The DUF4926 domain-containing protein from Cytophagales poses a mixed chemical problem. Its site is built largely from strands, where aliphatic and aromatic side chains lie among glutamates and backbone polar groups, with a lysine on a nearby loop. An antibody has to cover nonpolar surface while accommodating those charges. All structures and binding effects described here are computed, and none is measured.

Target sequence: MYKEGDLVAIVKDLPEKELVRGHVGTIAFMYNDGGLYEVEFINAIGETVAVATLSESEILAVQPQNAILHVANVSTNTV

Starting antibody Fv: VH: QITLKESGPTLVKPTQTLTLTCTFSGFPFNDDEYFLSWIRQPPGKALEWLASIHHKDHKRYNPSLKSRLTVTKDTSKNQVVLTMTNMDPVDTATYYCARLYSGAFDYWGQGTLVTVSS VL: DIQMTQSPSSLSTSVGDRVTITCRASQDILKYVAWYQQKPGKAPKLLIYDASKLQSGVASRFSGSGSGTDFTFTISSLQPEDVATYFCQQALYGLATFGQGTKLEIK

In silico complex, binder last:
């Protein structure tokens, strides 16, 4: 069970939100029973880029020291 | 074909409890991306969201009305039920059942007018 | 609590005119706004979601734009059947709120 403020990663792709597995966010709200969450996803400069409703099975805990940064949604058509 | 239909009393006395039932069909209520929701509209006024329920029984309530609202479901009957306590004449409104998908209400029932008076 | 402030409250214009309605959110809601049409005695109908995406079966004269806090809904050429009240709506964090509506009439 997660709580507000916890760092989590999505474990599936969610194309309608432009999220891919491994994208990291924070729990913004826990529904009354736990097990369903509103997750706020933030880019490296601190901007919120998506908010998604995710079940406990769709996320996993992230320890910040274990999170290796990478560029999400890399385009093959640079310049 | 997706359908939503509200049913329940059309006249309620002040202080009584309102119970409304939404019967839905045409989609399985087992997708994590859907909530079934209750929204009301007083005559000539804005829409006011009341409550939403997820198929895993997670719930969200309008904070200003939370103490008066209960939403439940019966998956075997394809039903979602709203209970609203201590009704008052200002609660006179058309009550809608609607499906919330990804932040928007894509399907609505026809609504049922509930009048609260002596 | 996120408030949706909609303007104008009413609008009277002619068939063929371009109609613009605005909605302002009290805080950043990204692109998570929807627009509805409601005719008298009827349930609302979803027209636009995610600020600019047209719902299936909705005429192409309807459009939306914006992000953050300022959003615009447009009817490119008003038709007689477009007489209705129009609402914006958001549901960030599972808490839905609606604008107060814009009543659209034909002169």
């Amino acid at each position: 069970m997660y709580k507000e403020g916890d760092l989590v990663a999505i474990v599936k792709d969610l194309p309608e939100k432009e999220l891919v597995r491994g994208h990291v966010g924070t729990i913004a709200f826990m529904y009354n029973d736990g097990g369903l969450y509103e997750v706020e996803f933030i880019n490296a400069i601190g901007e919120t880029v998506a908010v998604a409703t995710l079940s406990e099975s769709e996320i996993l805990a992230v320890q910040p020291q274990n999170a290796i940064l990478h560029v999400a949604n890399v385009s093959t058509n640079t310049v | 074909q997706i359908t939503l239909k509200e049913s329940g009393p059309t006249l309620v006395k002040p202080t009584q409890t309102l119970t409304l039932t939404c019967t839905f069909s045409g989609f399985p209520f087992n997708d994590d991306e859907y909530f079934l929701s209750w929204i009301r509209q007083p005559p000539g006024k804005a829409l006011e969201w009341l409550a939403s329920i997820h198929h895993k029984d997670h719930k969200r309530y309008n904070p200003s009305l939370k103490s008066r609202l209960t939403v439940t479901k019966d998956t075997s009957k394809n039903q979602v039920v709203l209970t609203m306590t201590n009704m008052d004449p200002v609660d006179t409104a058309t009550y809608y059942c609607a499906r919330l998908y990804s932040g928007a209400f894509d399907y609505w029932g026809q609504g049922t007018l509930v009048t609260v008076s002596s | 609590d996120i408030q949706m402030t909609q303007s104008p409250s009413s609008l009277s214009t002619s068939v063929g005119d371009r109609v613009t309605i605005t909605c302002r959110a009290s805080q950043d809601i990204l692109k998570y706004v929807a627009w509805y049409q409601q005719k008298p005695g009827k349930a609302p109908k979803l027209l636009i979601y995610d600020a600019s995406k047209l719902q299936s079966g909705v005429a192409s004269r309807f459009s939306g734009s914006g992000s953050g806090t300022d959003f615009t809904f447009t009817i490119s050429s008003l038709q007689p059947e477009d007489v209705a009240t129009y609402f914006c709506q958001q549901a960030l964090y599972g808490l839905a709120t609606f604008g107060q509506g814009t009543k659209l009439e034909i002169k």

Numbering runs sequentially along each chain. At the start, heavy-chain F35, H54, H58 and R60 gather around target Y31 and L36, while light-chain Y32, L92 and Y93 surround target V51. Each design is made from, and compared with, the current lead, initially this Fv.

## Design 1: heavy-chain 32 and 57

The heavy chain changes from D to L at position 32 and D to N at position 57, and the design is predicted to bind far worse. No reliable pose emerges, so contacts cannot explain the loss. Heavy-chain D32, in CDR-H1, sits near the like charge of target E58, while heavy-chain D57 has no consistent partner. Either mutation could be responsible.

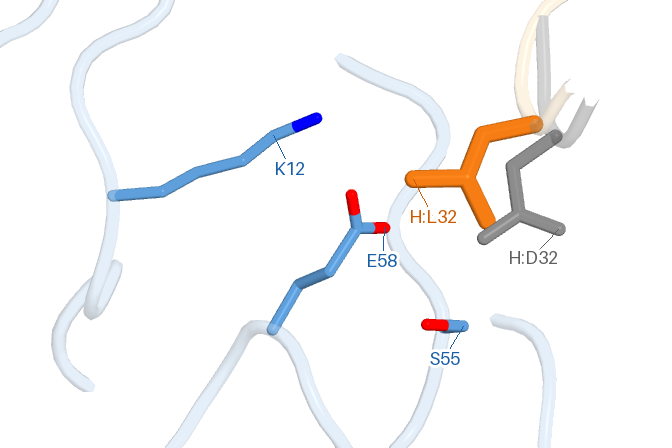
Heavy-chain D to L at position 32, overlaid on the earlier pose, with the old side chain gray, the new one orange and target K12, S55 and E58 blue. Throughout, dashed lines are the polar contacts of just the one model drawn; some don't hold up in repeat predictions, and the text doesn't count them.

## Design 2: heavy-chain 32 and 56

With heavy-chain D to S at position 32 and K to E at position 56, the modelled interaction gets stronger. The serine hydrogen-bonds to target E58, replacing a close approach between acids. Heavy-chain position 56 gives up only a glancing contact with target S55. Relief of repulsion is a plausible cause, though the mutations are not separated. Both enter the current lead.

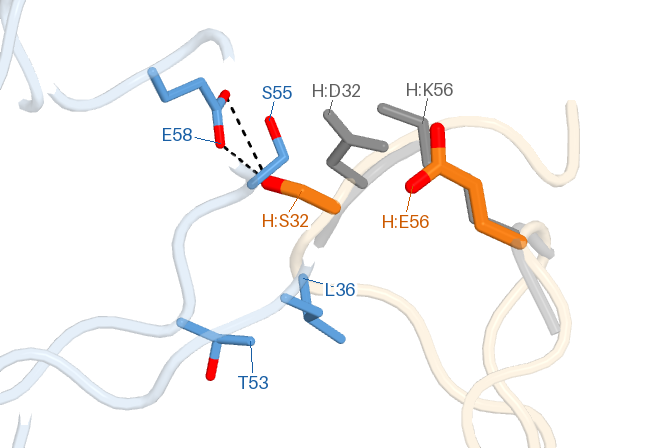
Heavy-chain D to S at position 32 and K to E at position 56, with target L36, T53, S55 and E58.

## Design 3: heavy-chain 33 and 102

Heavy-chain E to Q at position 33 and S to D at position 102 leave predicted binding about the same. The aspartate, in CDR-H3, forms a salt bridge with target K17, which the serine only grazes. The glutamine keeps just a faint contact with target T53, and light-chain Y93 stops packing against target E38. Gains and losses may cancel, and neither mutation is kept.

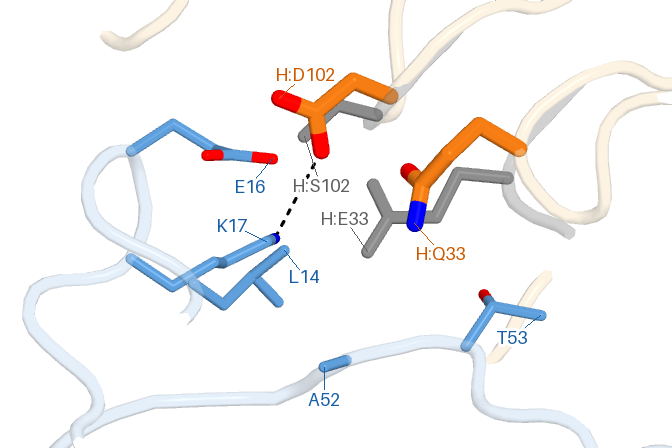
Heavy-chain E to Q at position 33 and S to D at position 102, with target E16, K17 and T53.

## Design 4: heavy-chain 54, light-chain 92

Heavy-chain H to M at position 54 with light-chain L to F at position 92 is disfavored by the calculation. Like the residues they replace, the methionine lies against target L36 and the phenylalanine against target V51. Light-chain Y93 even adds contact with target E40. The contacts do not explain the decline, and the current lead stands.

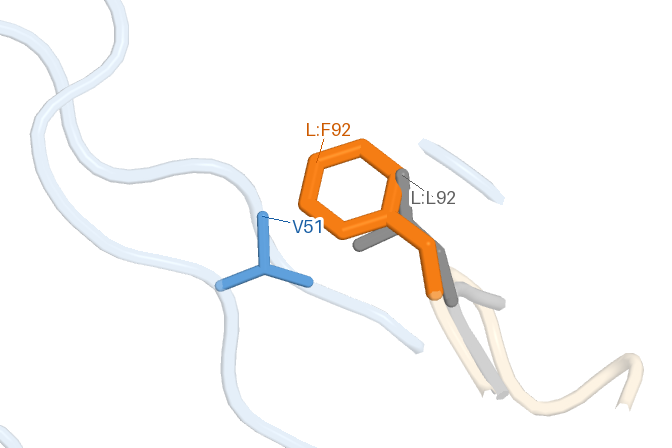
Light-chain L to F at position 92, beside target V51.

## Design 5: heavy-chain 103

Heavy-chain G to Y at position 103 is predicted to strengthen binding. Where glycine makes no lasting contact, tyrosine rests against target E38, V51 and A52 and hydrogen-bonds to E38 and T53, including the T53 backbone. The ring appears to fill unused space while its hydroxyl satisfies polar groups on the strands. Heavy-chain S102 also gains a hydrogen bond to target K17, although light-chain L30 and Y93 lose packing with target A50 and V51, respectively. This becomes the current lead.

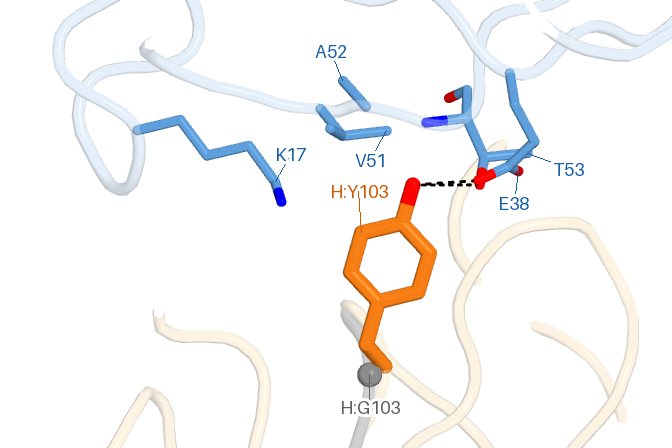
Heavy-chain G to Y at position 103, with target E38, V51, A52 and T53.

## Design 6: light-chain 30 and 32

With light-chain L to E at position 30 and Y to R at position 32, the modelled interaction gets much weaker. Leucine's packing against target T48 and V49 gives way to a glutamate near target E40. Arginine still touches target V51 but lacks tyrosine's hydrogen bond to its backbone. Repulsion and the missing bond may both matter. Heavy-chain F35 and Y103 also lose contacts with target T53, and new ones from heavy-chain E33 to target K17 and T53 do not compensate. The pair is dropped.

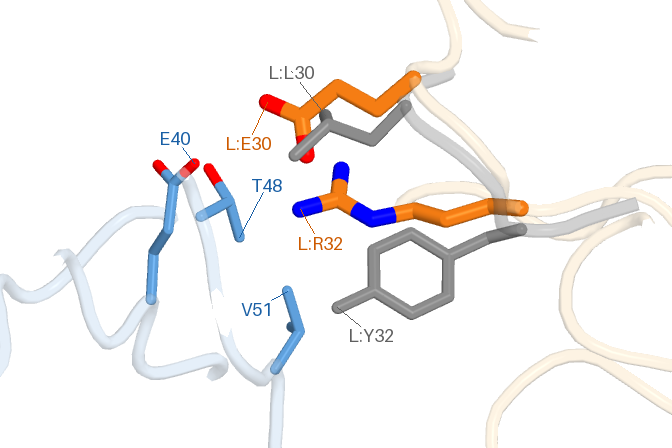
Light-chain L to E at position 30 and Y to R at position 32, with the old binder overlaid on the new pose beside target E40, T48 and V51.

## Design 7: heavy-chain 59, light-chain 30

Heavy-chain K to N at position 59 with light-chain L to I at position 30 is superior by the score. The asparagine keeps the backbone hydrogen bond to target N32 and adds another through its side chain. The isoleucine stays on target T48 but leaves V49, and heavy-chain Y101 gains a hydrogen bond to target E16. Credit cannot be divided here, and both mutations join the current lead.

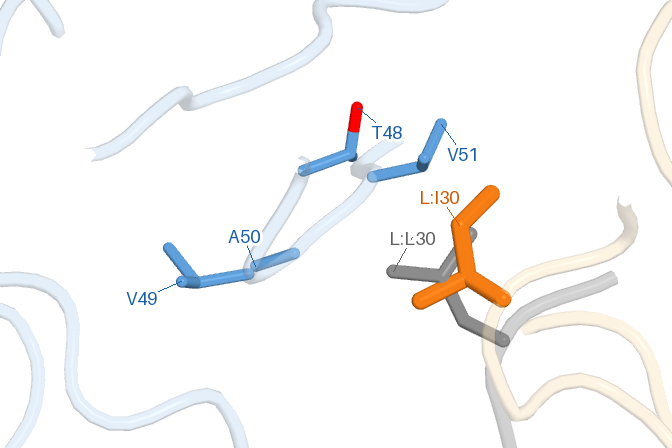
Light-chain L to I at position 30, with target T48, V49, A50 and V51.

## Design 8: heavy-chain 58, light-chain 93

Heavy-chain H to Y at position 58 and light-chain Y to G at position 93 make little difference to the score. The new CDR-H2 tyrosine retains histidine's contacts with target Y31, G35 and L36 and also reaches N32. The glycine loses packing with target A28, F29 and E38 and a hydrogen bond to E40, but its backbone still bonds to E38. The effects could be small or offsetting. Neither mutation is kept.

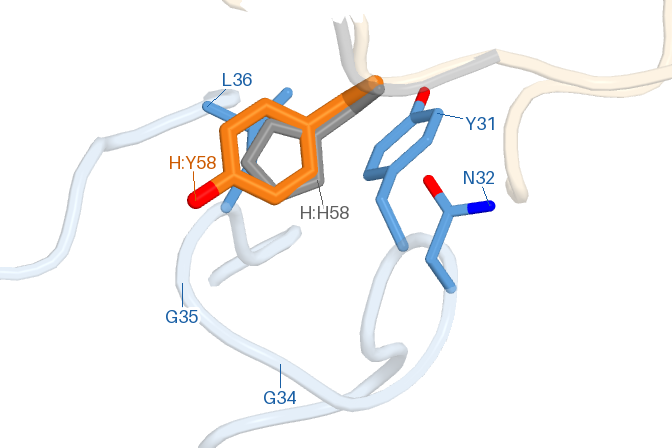
Heavy-chain H to Y at position 58, with target Y31, N32, G35 and L36.

## Design 9: heavy-chain 101, light-chain 92

Heavy-chain Y to L at position 101 and light-chain L to D at position 92 are together predicted to weaken binding. The former removes a hydrogen bond to target E16, which light-chain Y49 takes up instead. The latter removes packing against target V51, probably a poor neighbor for a carboxylate. Heavy-chain S102 also loses its bond to target K17, and heavy-chain Y103 loses contact with target A52 and the T53 backbone. The current lead is unchanged.

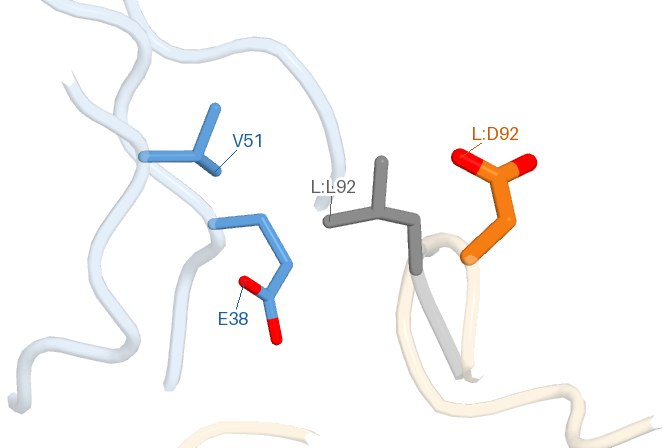
Light-chain L to D at position 92, with target E38 and V51.

## Design 10: heavy-chain 58

Alone, heavy-chain H to Y at position 58 leaves the modelled interaction about as strong as before. Tyrosine again adds target N32 to histidine's contacts, without clear benefit, and is not adopted. Comparison with design 8 suggests that the light-chain Y93 side chain contributes little despite its broad contact.

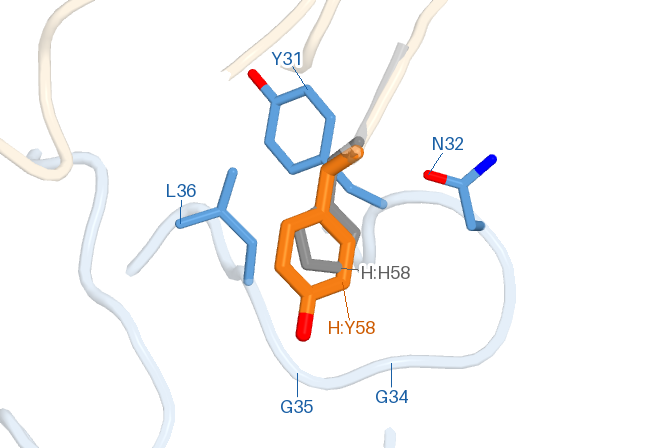
Heavy-chain H to Y at position 58, beside target Y31, N32, G35 and L36.

## Design 11: heavy-chain 103, light-chain 93

Heavy-chain Y to W at position 103 with light-chain Y to D at position 93 is strongly disfavored by the calculation. Tryptophan still covers target E38 and V51 but loses A52 and the hydrogen bonding to T53. The aspartate holds no stable contact where tyrosine met target E38 and E40, and heavy-chain N59 loses its side-chain bond to target N32. Since glycine is tolerated at light-chain 93, any harm there may come from charge more than lost bulk. Both mutations are discarded.

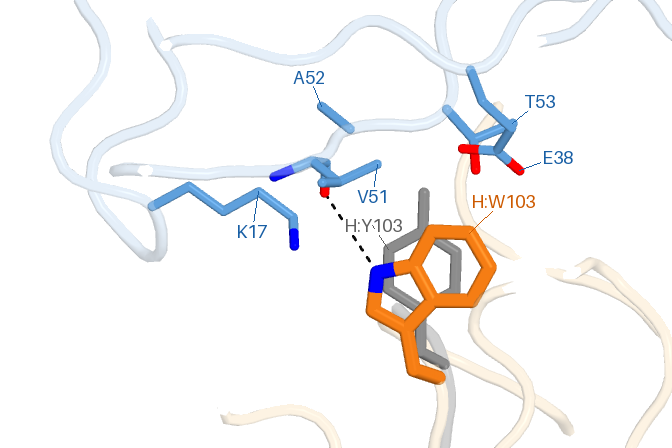
Heavy-chain Y to W at position 103, with target E38, V51, A52 and T53.

## Design 12: heavy-chain 102

The design with heavy-chain S to Y at position 102 is predicted to bind worse. The ring lies against target E16 and K17, but serine's hydrogen bond to K17 disappears, as does that from heavy-chain Y101 to target E16. Bulk seems a poor substitute for polar contacts on this charged loop, so serine stays.

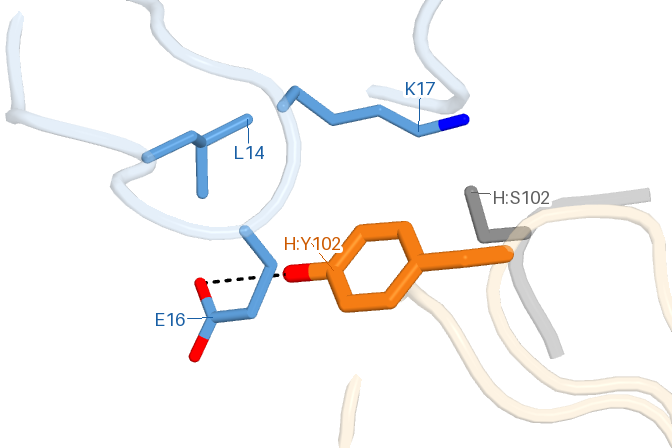
Heavy-chain S to Y at position 102, with target L14, E16 and K17.

## Design 13: heavy-chain 59

Heavy-chain N to T at position 59 is about level with the current lead by the score. The backbone hydrogen bond to target N32 survives, the side-chain bond goes, and heavy-chain H58 bonds to N32 instead. Asparagine appears replaceable, though it is retained.

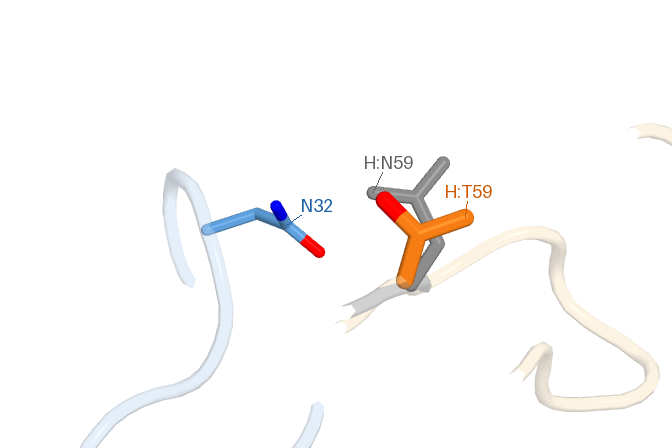
Heavy-chain N to T at position 59, beside target N32.

## Design 14: heavy-chain 58, light-chain 30

With heavy-chain H to Y at position 58 and light-chain I to L at position 30, predicted binding hardly changes. The tyrosine reaches target N32, the leucine touches target A50 as well as T48, and the light-chain G94 backbone bonds to target Y31. Leucine and isoleucine look interchangeable, hinting that design 7 owes more to replacing heavy-chain K59. The current lead stands.

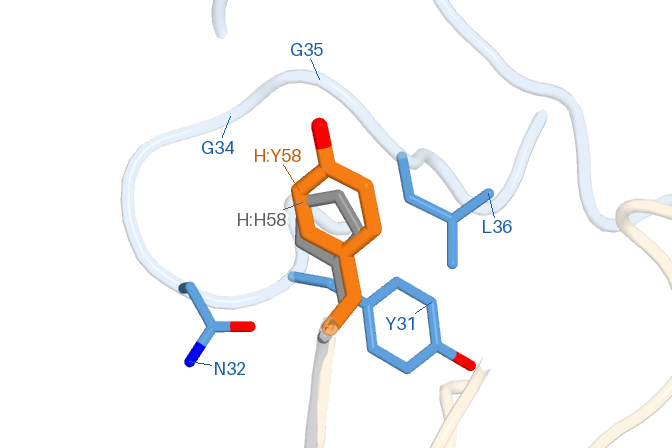
Heavy-chain H to Y at position 58, near target Y31, N32, G35 and L36.

## Design 15: heavy-chain 103

Heavy-chain Y to G at position 103 is inferior by the score. Packing against target E38, V51 and A52 vanishes along with the hydrogen bonding to T53. Light-chain Y93 also trades target F29 and E40 for V51. This reversal agrees with design 5, and the tyrosine stays.

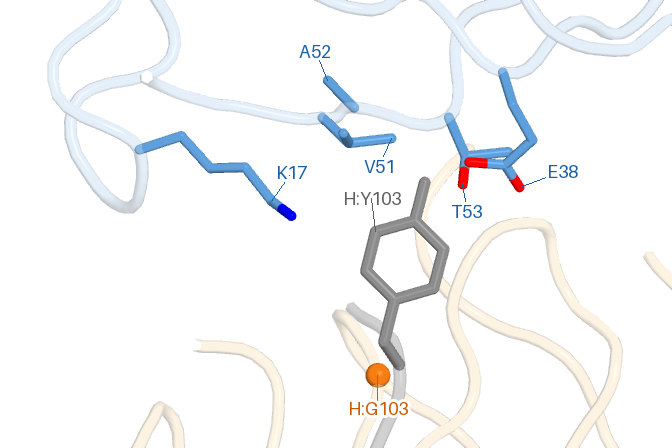
Heavy-chain Y to G at position 103, with target E38, V51, A52 and T53.

## Design 16: heavy-chain 59 and 103

After heavy-chain N to S at position 59 and Y to L at position 103, the modelled interaction gets weaker. The serine only brushes target N32 and the leucine target E38, both without their predecessors' hydrogen bonds. Heavy-chain H58 loses packing with target Y31, and light-chain Y93 loses contacts with target E38 and E40. Nonpolar bulk alone probably cannot replace the tyrosine, though serine may share the blame. Neither is kept.

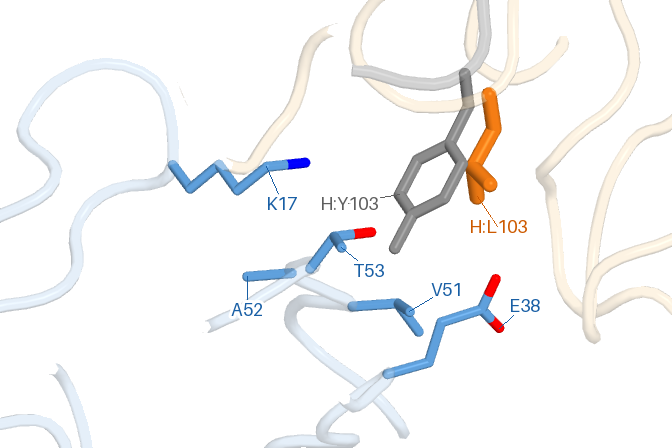
Heavy-chain Y to L at position 103, with target E38, V51, A52 and T53.

## Design 17: heavy-chain 34 and 58

The design with heavy-chain Y to L at position 34 and H to Y at position 58 is predicted to bind better. The new tyrosine again adds target N32. Because that mutation is neutral alone, the gain points to the leucine, by itself or in combination. Neither residue at heavy-chain 34 touches the target consistently, so the effect may be indirect, perhaps through the shape of CDR-H1: neighboring heavy-chain E33 now rests against target A52. Both mutations are kept.

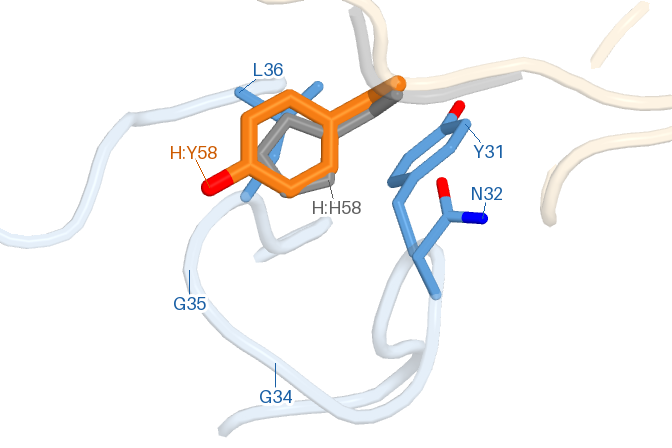
Heavy-chain H to Y at position 58, with target Y31, N32, G34, G35 and L36.

## What the predictions favor

Design 17 is the best overall and is predicted to bind far better than the start. It carries heavy-chain S32, L34, E56, Y58, N59 and Y103, and light-chain I30.

Final sequence: VH: QITLKESGPTLVKPTQTLTLTCTFSGFPFNDSELFLSWIRQPPGKALEWLASIHHEDYNRYNPSLKSRLTVTKDTSKNQVVLTMTNMDPVDTATYYCARLYSYAFDYWGQGTLVTVSS VL: DIQMTQSPSSLSTSVGDRVTITCRASQDIIKYVAWYQQKPGKAPKLLIYDASKLQSGVASRFSGSGSGTDFTFTISSLQPEDVATYFCQQALYGLATFGQGTKLEIK

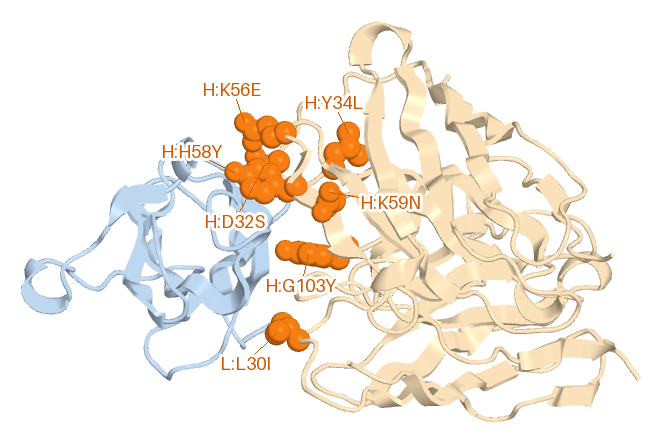
The final complex, with the target pale blue, the binder pale orange and side chains that differ from the start as orange spheres.

The predictions most clearly favor tyrosine at heavy-chain 103, combining packing against target E38, V51 and A52 with hydrogen bonding to T53. Designs with glycine, leucine or tryptophan there all fare worse, the latter two alongside other mutations.

Around it, the favored interface covers target T48 and V51 with leucine or isoleucine at light-chain 30, leucine at light-chain 92, and a tyrosine at light-chain 32 that bonds to the target backbone. Heavy-chain F35, H54, Y58 and R60 cover the target patch around Y31 and L36, and leucine is favored at heavy-chain 34 alongside Y58. At the polar edges, small hydrogen-bonding residues fit: heavy-chain S32 by target E58, heavy-chain S102 by target K17, and asparagine or threonine at heavy-chain 59 by target N32.

The calculation disfavors a bulky ring at heavy-chain 102. Paired mutations also suggest avoiding acidic side chains at heavy-chain 32 and light-chain 30, 92 and 93, where they face target glutamates or nonpolar surface.